Interviewer: The target is a bacterial phasin domain-containing protein.

Target sequence: MNQQFRMVKQMIDMQRASSDGMINSMIMMWDQTGSFLEGAAWLPEEGRKALKQWIDMNKKACENLKNAIDSGYSSMEGFCGATAQKEERHAA

Starting minibinder: PSSFFYADQETMNFPFDVVRDAIKKRKAAAASGDLDDDEDQQRKSFLIIILIMLLMSADNDDDEERAMSLLREVLA

Here is the predicted structure of the unmutated complex.
């Protein structure tokens, strides 16, 4: 029985769901800040461009964090796949 | 005071300089009577939101203190 496998997968799924929720909320906050900034016509254009770059940098950092978590999740799945003889599925 | 804020490249892209400049321009426009009270409150709210996002994104204690200082200035 693969009960240890199920427990590890369940822990990974819970961690991913928590991380997904937090990261998606952060990305949404940065998106909304950017939309608010685009409506701030009273700001000098140079200032708006600088703030937009800063917002885009932070949004990209959130996306990079998400990719790092996905890579960690994929490494755990790849380890499980290596023991499940993925060659047989590839050859079929 | 003889302090000039002529940091070469190390502070050119920092959002704090942009926000500080925006605070000064808002206060100057309000003082000269060029700005409606309703517009001034909208600009104040925008600055507060940006400063809260700066505070949340701070990577070190210095940036936290700078964001808090500017936020207190806007709220006063």
């Amino acid at each position: 029985m693969n009960q240890q496998f199920r427990m590890v997968k369940q822990m990974i799924d819970m961690q991913r769901a928590s991380s997904d929720g937090m990261i998606n909320s952060m990305i949404m906050m940065w998106d909304q800040t950017g939309s608010f900034l685009e409506g701030a016509a009273w700001l000098p254009e140079e200032g708006r461009k600088a703030l937009k770059q800063w917002i885009d940098m932070n949004k990209k950092a959130c996306e990079n964090l998400k990719n790092a978590i996905d890579s960690g999740y994929s490494s755990m799945e790849g380890f499980c796949g290596a023991t499940a003889q993925k060659e047989e599925r590839h050859a079929a | 005071p003889s302090s000039f804020f002529y940091a070469d490249q190390e502070t050119m892209n920092f959002p704090f300089d942009v926000v500080r400049d925006a605070i000064k321009k808002r206060k100057a426009a309000a003082a000269s009577g060029d700005l409606d009270d309703d517009e001034d409150q909208q600009r104040k709210s925008f600055l507060i939101i940006i400063l809260i996002m700066l505070l949340m994104s701070a990577d070190n204690d210095d940036d936290e203190e700078r964001a808090m200082s500017l936020l207190r200035e806007v709220l006063a």

Designer: All structures and binding effects here are computed, not measured.

Interviewer: Do the binder edits P15A, R43N and I50W improve affinity over the starting design, our first reference?

Designer: No, predicted affinity is far poorer. Pro15 originally rests on the target's Trp54 and Arg43 on its Trp42, while Ile50 grazes its Thr33 and Trp54. The variant cannot be placed reliably, so crowding by the bulky tryptophan is only a guess.

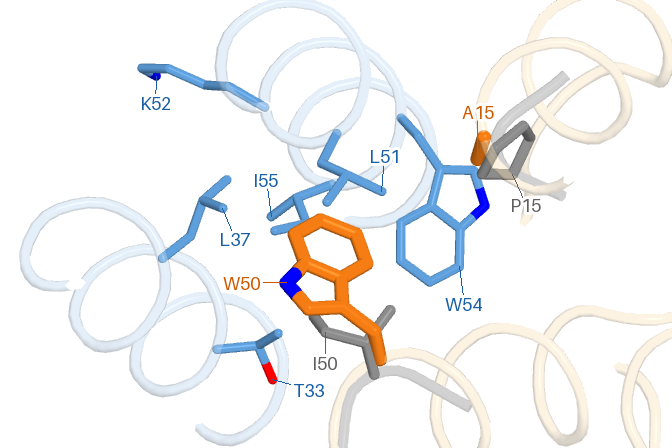
I50W and P15A overlaid on the earlier pose near target Thr33, Leu51 and Trp54, with old side chains gray, new ones orange and target residues blue. Each close-up shows one of several predicted models, with close polar atoms joined by dashes; the text goes by what most predictions agree on, which may be fewer bonds.

Interviewer: Can V18Q, R43K and F46Y be regarded as beneficial?

Designer: No, they are predicted to be about neutral. In the second helix, Tyr46 keeps the target's Phe36, Leu37 and Trp42, gives up Ala40 and Leu43, and hydrogen-bonds to Thr33's backbone. Gln18 loses target Leu51 but bonds to Gly47's backbone, and Lys43 still meets Trp42. New hydrogen bonds may offset lost packing.

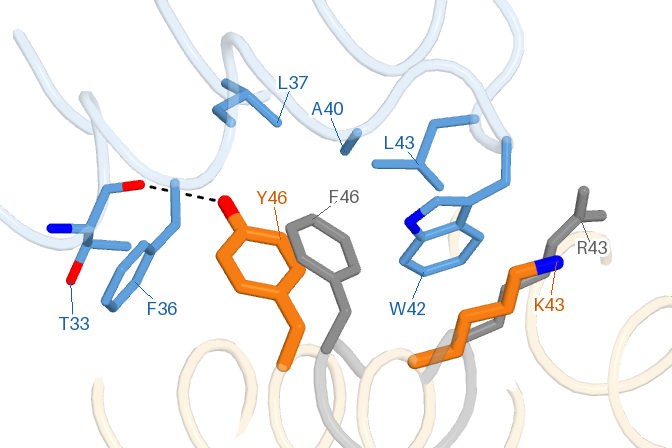
F46Y and R43K beside target Thr33, Phe36, Leu37 and Trp42.

Interviewer: Where does the P15L, V18I and M53H variant stand?

Designer: Far behind the reference in predicted binding. Pro15 and Val18, in the first helix, cover the target's Trp54, Gly47 and Leu51, and Met53 lies against its Met29 and Trp30. Histidine may fit there less well than flexible methionine, but no dependable pose emerges to check.

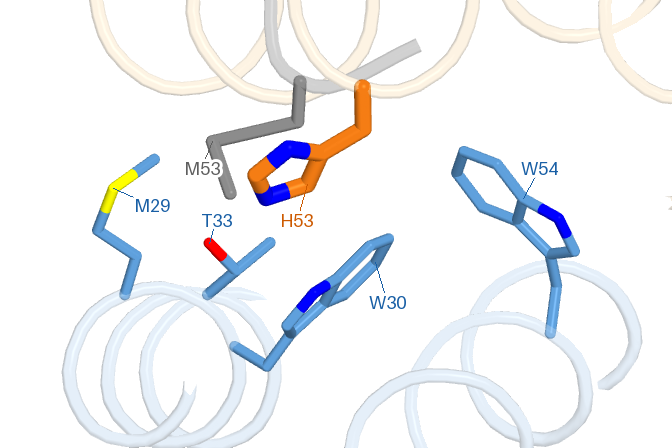
M53H among target Met29, Trp30, Thr33 and Trp54.

Interviewer: Does binding get worse or better with F14K, I49M and M53K?

Designer: Better, by prediction, and this becomes the reference. Lys53 keeps methionine's contacts with target Met29 and Trp30 and adds Thr33 and Trp54, plausibly because its long hydrocarbon stem can lie along aromatic rings. Lys14 reaches target Ala50, where phenylalanine had no lasting contact, and Met49 stays on Phe36. The edits share the credit.

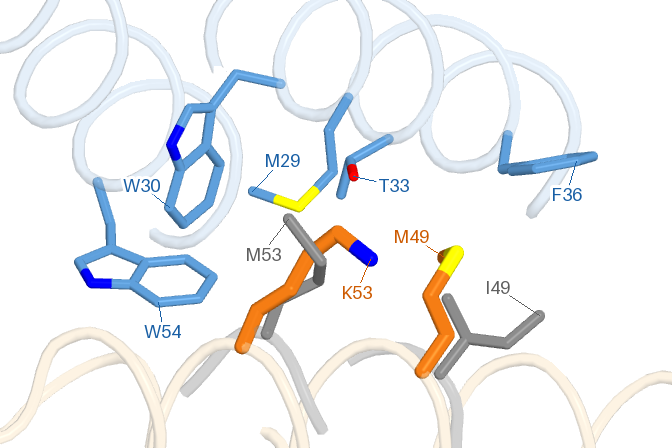
M53K and I49M with target Met29, Trp30, Thr33, Phe36 and Trp54.

Interviewer: What's the verdict on S3P, V18I and I48A?

Designer: Unfavorable: weaker predicted binding. Ile18 adds target Ala50 to valine's Gly47 and Leu51, Pro3 newly brushes target Leu65, and position 48 makes no stable contact either way. These contacts don't explain the drop.

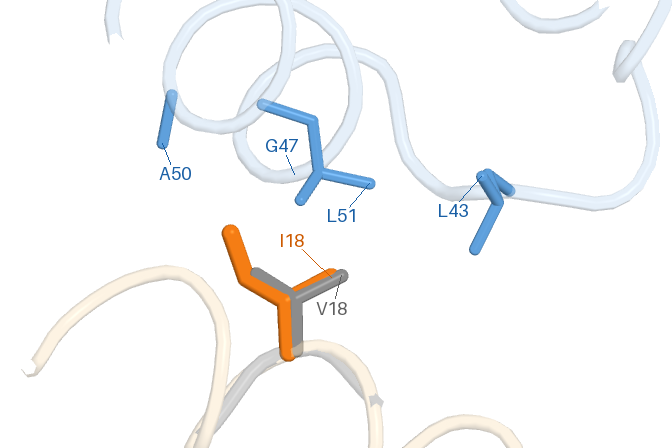
V18I beside target Gly47, Ala50 and Leu51.

Interviewer: Should the combination F4H, F46R and L47M be avoided?

Designer: Yes, predicted binding drops sharply, with no trustworthy pose. In the reference, Phe46 fills a greasy patch including target Phe36, Leu37 and Leu43, Leu47 leans on target Trp42, and Phe4 has no settled contact. Burying arginine's charge in that patch is a likely cost.

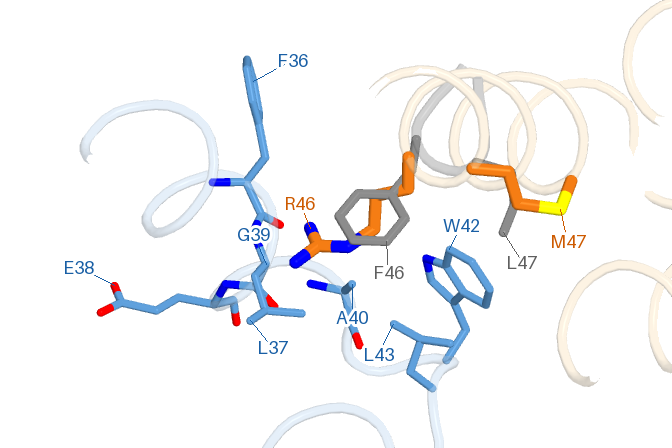
F46R and L47M overlaid on the earlier pose near target Phe36, Leu37 and Trp42.

Interviewer: Do M12A, S32A and D59E give better affinity than the reference?

Designer: No, predicted affinity is about equal. Ala12 loses methionine's contact with target Met57, which therefore looks dispensable. Binder positions 32 and 59 have no regular partner on the target before or after.

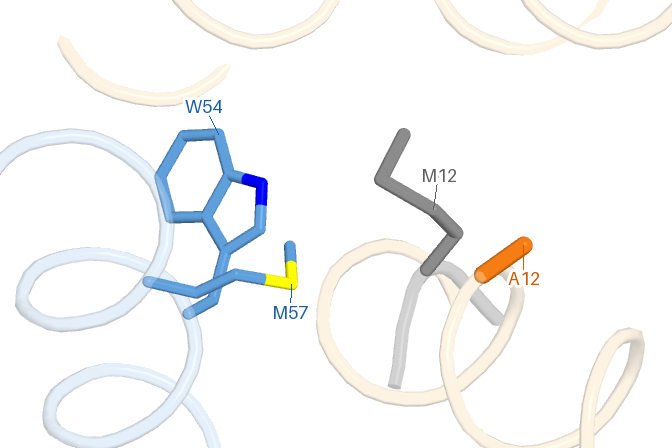
M12A near target Trp54 and Met57.

Interviewer: Are M12E, V18P and L47M beneficial?

Designer: No, they are predicted to be highly detrimental. They replace residues touching target Met57, Gly47, Leu51 and Trp42, and the variant's placement is uncertain. Proline inside the first helix removes a backbone hydrogen-bond donor and could distort it, though the other edits may contribute.

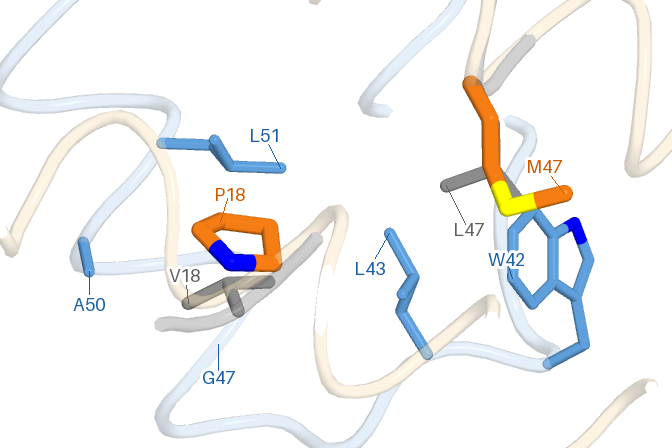
V18P and L47M overlaid on the earlier pose near target Trp42, Gly47 and Leu51.

Interviewer: Where do M12Q, L47T and L54V leave the binder?

Designer: Far behind the reference, the prediction says, and without a reliable pose. The binder's Leu47 and Leu54 lie against the target's Trp42 and Trp54 respectively. Threonine and valine are shorter and less suited to helices, so they may cover those rings poorly. Met12's contact with target Met57 has already seemed expendable.

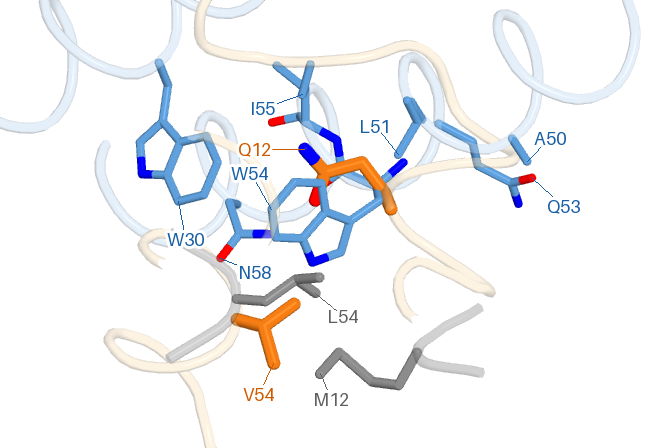
M12Q and L54V overlaid on the earlier pose near target Trp30, Trp54 and Asn58.

Interviewer: Is binding worse or better with F46M, K53Q and M56Q?

Designer: Much worse, as modelled. Met46 retains target Phe36, Leu37, Ala40 and Trp42 but loses Leu43 and Leu51. Gln53 hydrogen-bonds to target Thr33 yet lets go of Met29 and Trp54, and the newly placed Gln56 only skims Met29. The hydrogen bond apparently cannot repay the lost nonpolar contact.

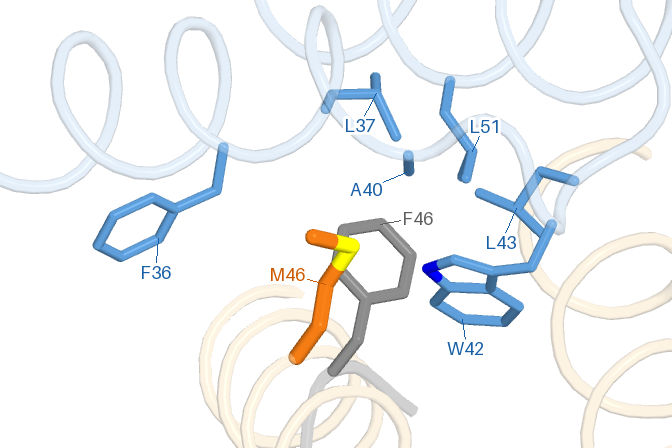
F46M among target Phe36, Leu37, Trp42, Leu43 and Leu51.

Interviewer: What's the verdict on S3P, P15L and R72E?

Designer: Favorable: stronger predicted binding, making this the reference. Leu15 keeps proline's contacts with target Leu51 and Trp54 and adds Ala50. Pro3 brushes target Leu65, and neighboring Phe4 gains target Ile23, Met26 and a backbone hydrogen bond to Trp30, perhaps because proline stiffens the loop. Phe46 slips off target Trp42, and position 72 stays outside the interface. Both S3P and P15L appeared in losing variants, so their company seems to matter.

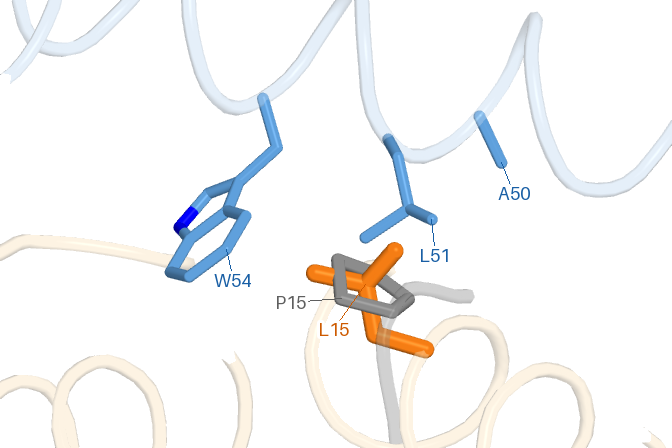
P15L against target Ala50, Leu51 and Trp54.

Interviewer: Should V18I, R26I and E73D be avoided?

Designer: Not necessarily; the prediction is roughly neutral. Ile26 gains a contact with target Trp42 that arginine lacked, while Ile18 keeps Gly47 but loses Leu51, as does Phe46. Position 73 remains uninvolved. Gain and loss may cancel, and the reference stays.

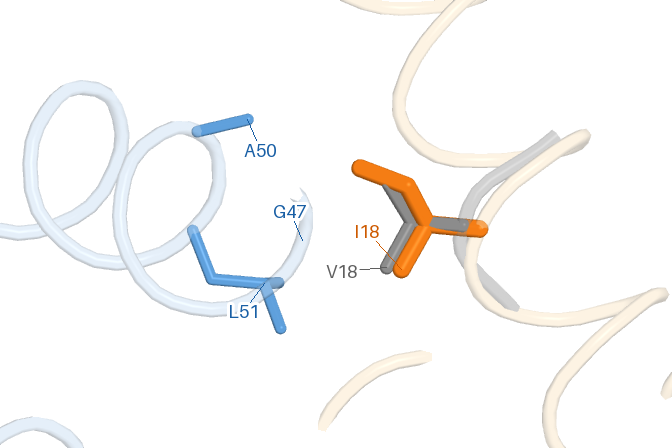
V18I near target Gly47, Ala50 and Leu51.

Interviewer: Do F4M, F46R and I50L raise affinity?

Designer: No, computed affinity is far poorer, and the pose is unresolved. In the reference, Phe4 nestles among target Met22, Ile23, Met26, Cys62 and Leu65, and Ile50 meets Leu51 and Trp54. Methionine may fill Phe4's site poorly, and arginine again replaces Phe46 in its nonpolar patch.

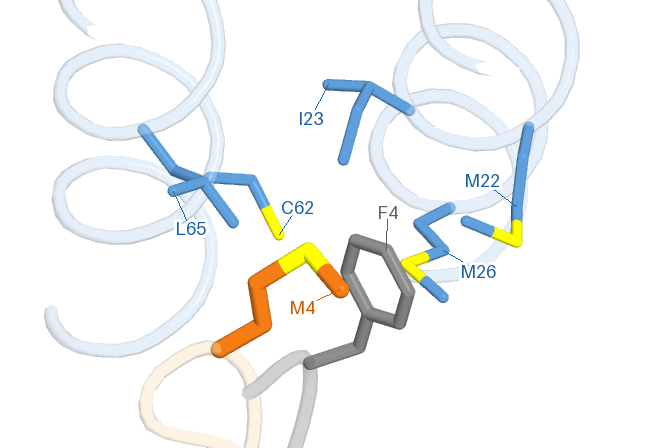
F4M among target Met22, Ile23, Met26, Cys62 and Leu65.

Interviewer: Can K25H, I50A and L54G be counted as beneficial?

Designer: No, they are expected to be very detrimental, and no convincing pose forms. Lys25 only grazes target Trp42 and Pro44, but Ile50 and Leu54 both press on target Trp54. Alanine and glycine probably leave that ring uncovered, and glycine may loosen the helix.

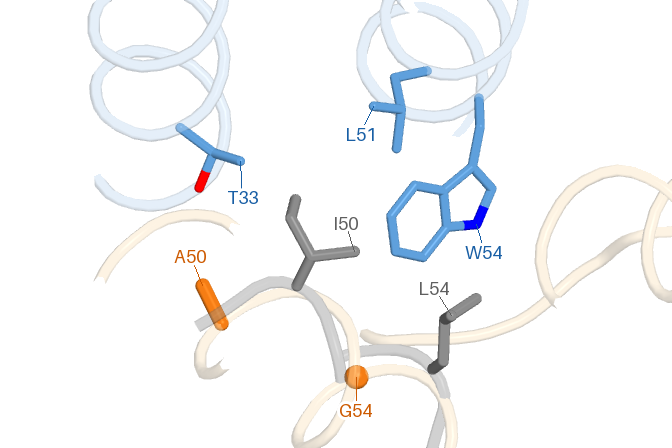
I50A and L54G overlaid on the earlier pose near target Thr33, Leu51 and Trp54.

Interviewer: Where does the L15E, L47F and S57E variant stand?

Designer: Far behind the reference in the prediction, with its placement in doubt. Leu15 covers target Ala50, Leu51 and Trp54, and Ser57 skirts that same tryptophan, so the glutamates would bring charge to a nonpolar surface. Phenylalanine may also be too bulky where Leu47 meets target Trp42.

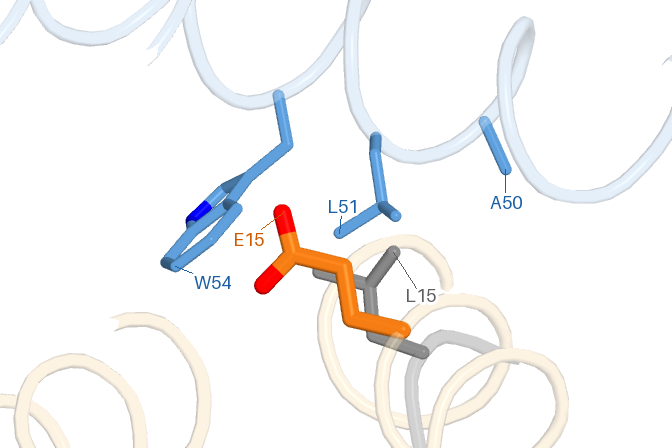
L15E overlaid on the earlier pose near target Ala50, Leu51 and Trp54.

Interviewer: Does binding get worse or better with F5M, A22L and M49Y?

Designer: Much worse, by prediction. Met5 keeps target Met29 and Trp30 and adds Met26, Tyr49 keeps Thr33 and Phe36 and adds a hydrogen bond to Thr33, and Leu22 trades Trp42 for Leu43 and Pro44. Elsewhere Phe46 gains target Ala40 and Trp42, but the binder's Tyr6, Thr11 and Val18 lose Met57, Trp54 and Leu51 respectively. The larger side chains may nudge the first helix out of place.

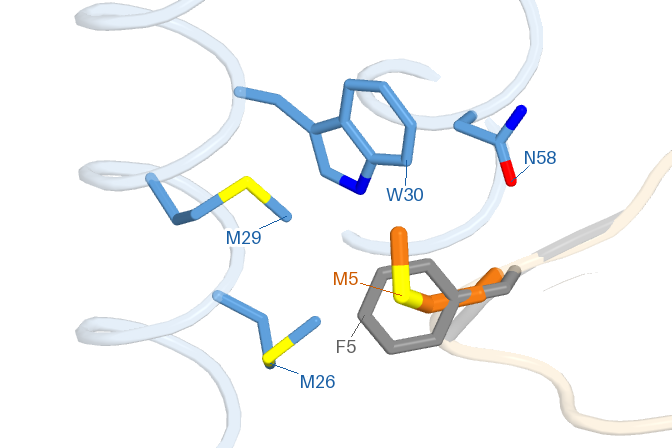
F5M beside target Met26, Met29 and Trp30.

Interviewer: Which design is best overall?

Designer: The one carrying F14K, I49M and M53K plus S3P, P15L and R72E. It is predicted to bind far better than the start, with a confidently modelled interface.

Final sequence: PSPFFYADQETMNKLFDVVRDAIKKRKAAAASGDLDDDEDQQRKSFLIMILIKLLMSADNDDDEERAMSLLEEVLA

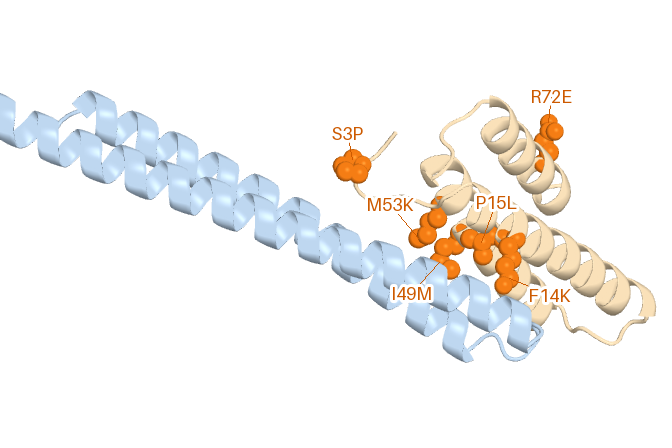
The final complex, with the target pale blue, the binder pale orange and side chains that differ from the start as orange spheres.

Interviewer: What does this target want from a binder?

Designer: The predictions favor broad nonpolar coverage. In the binder's opening loop, that means aromatic Phe4 in the site around target Ile23 and Met26, Phe5 on Trp30, and backbone hydrogen bonds from Phe4 and Tyr6. In the first helix, it means aliphatic Leu15 and Val18 over target Leu51, with small Ala22 beside Trp42.

In the second helix, they favor an aromatic ring at 46 against target Phe36 and Leu37, flexible Met49 on Phe36, Leu47 on Trp42, and Ile50 and Leu54 on Trp54. Long-stemmed Lys53 spans target Trp30 and Trp54.

They disfavor charge at binder positions 15 and 46, proline at 18, shrinking 47, 50 or 54, and sacrificing broad packing for a hydrogen bond. Every round combines edits, so these preferences for individual positions remain inferences.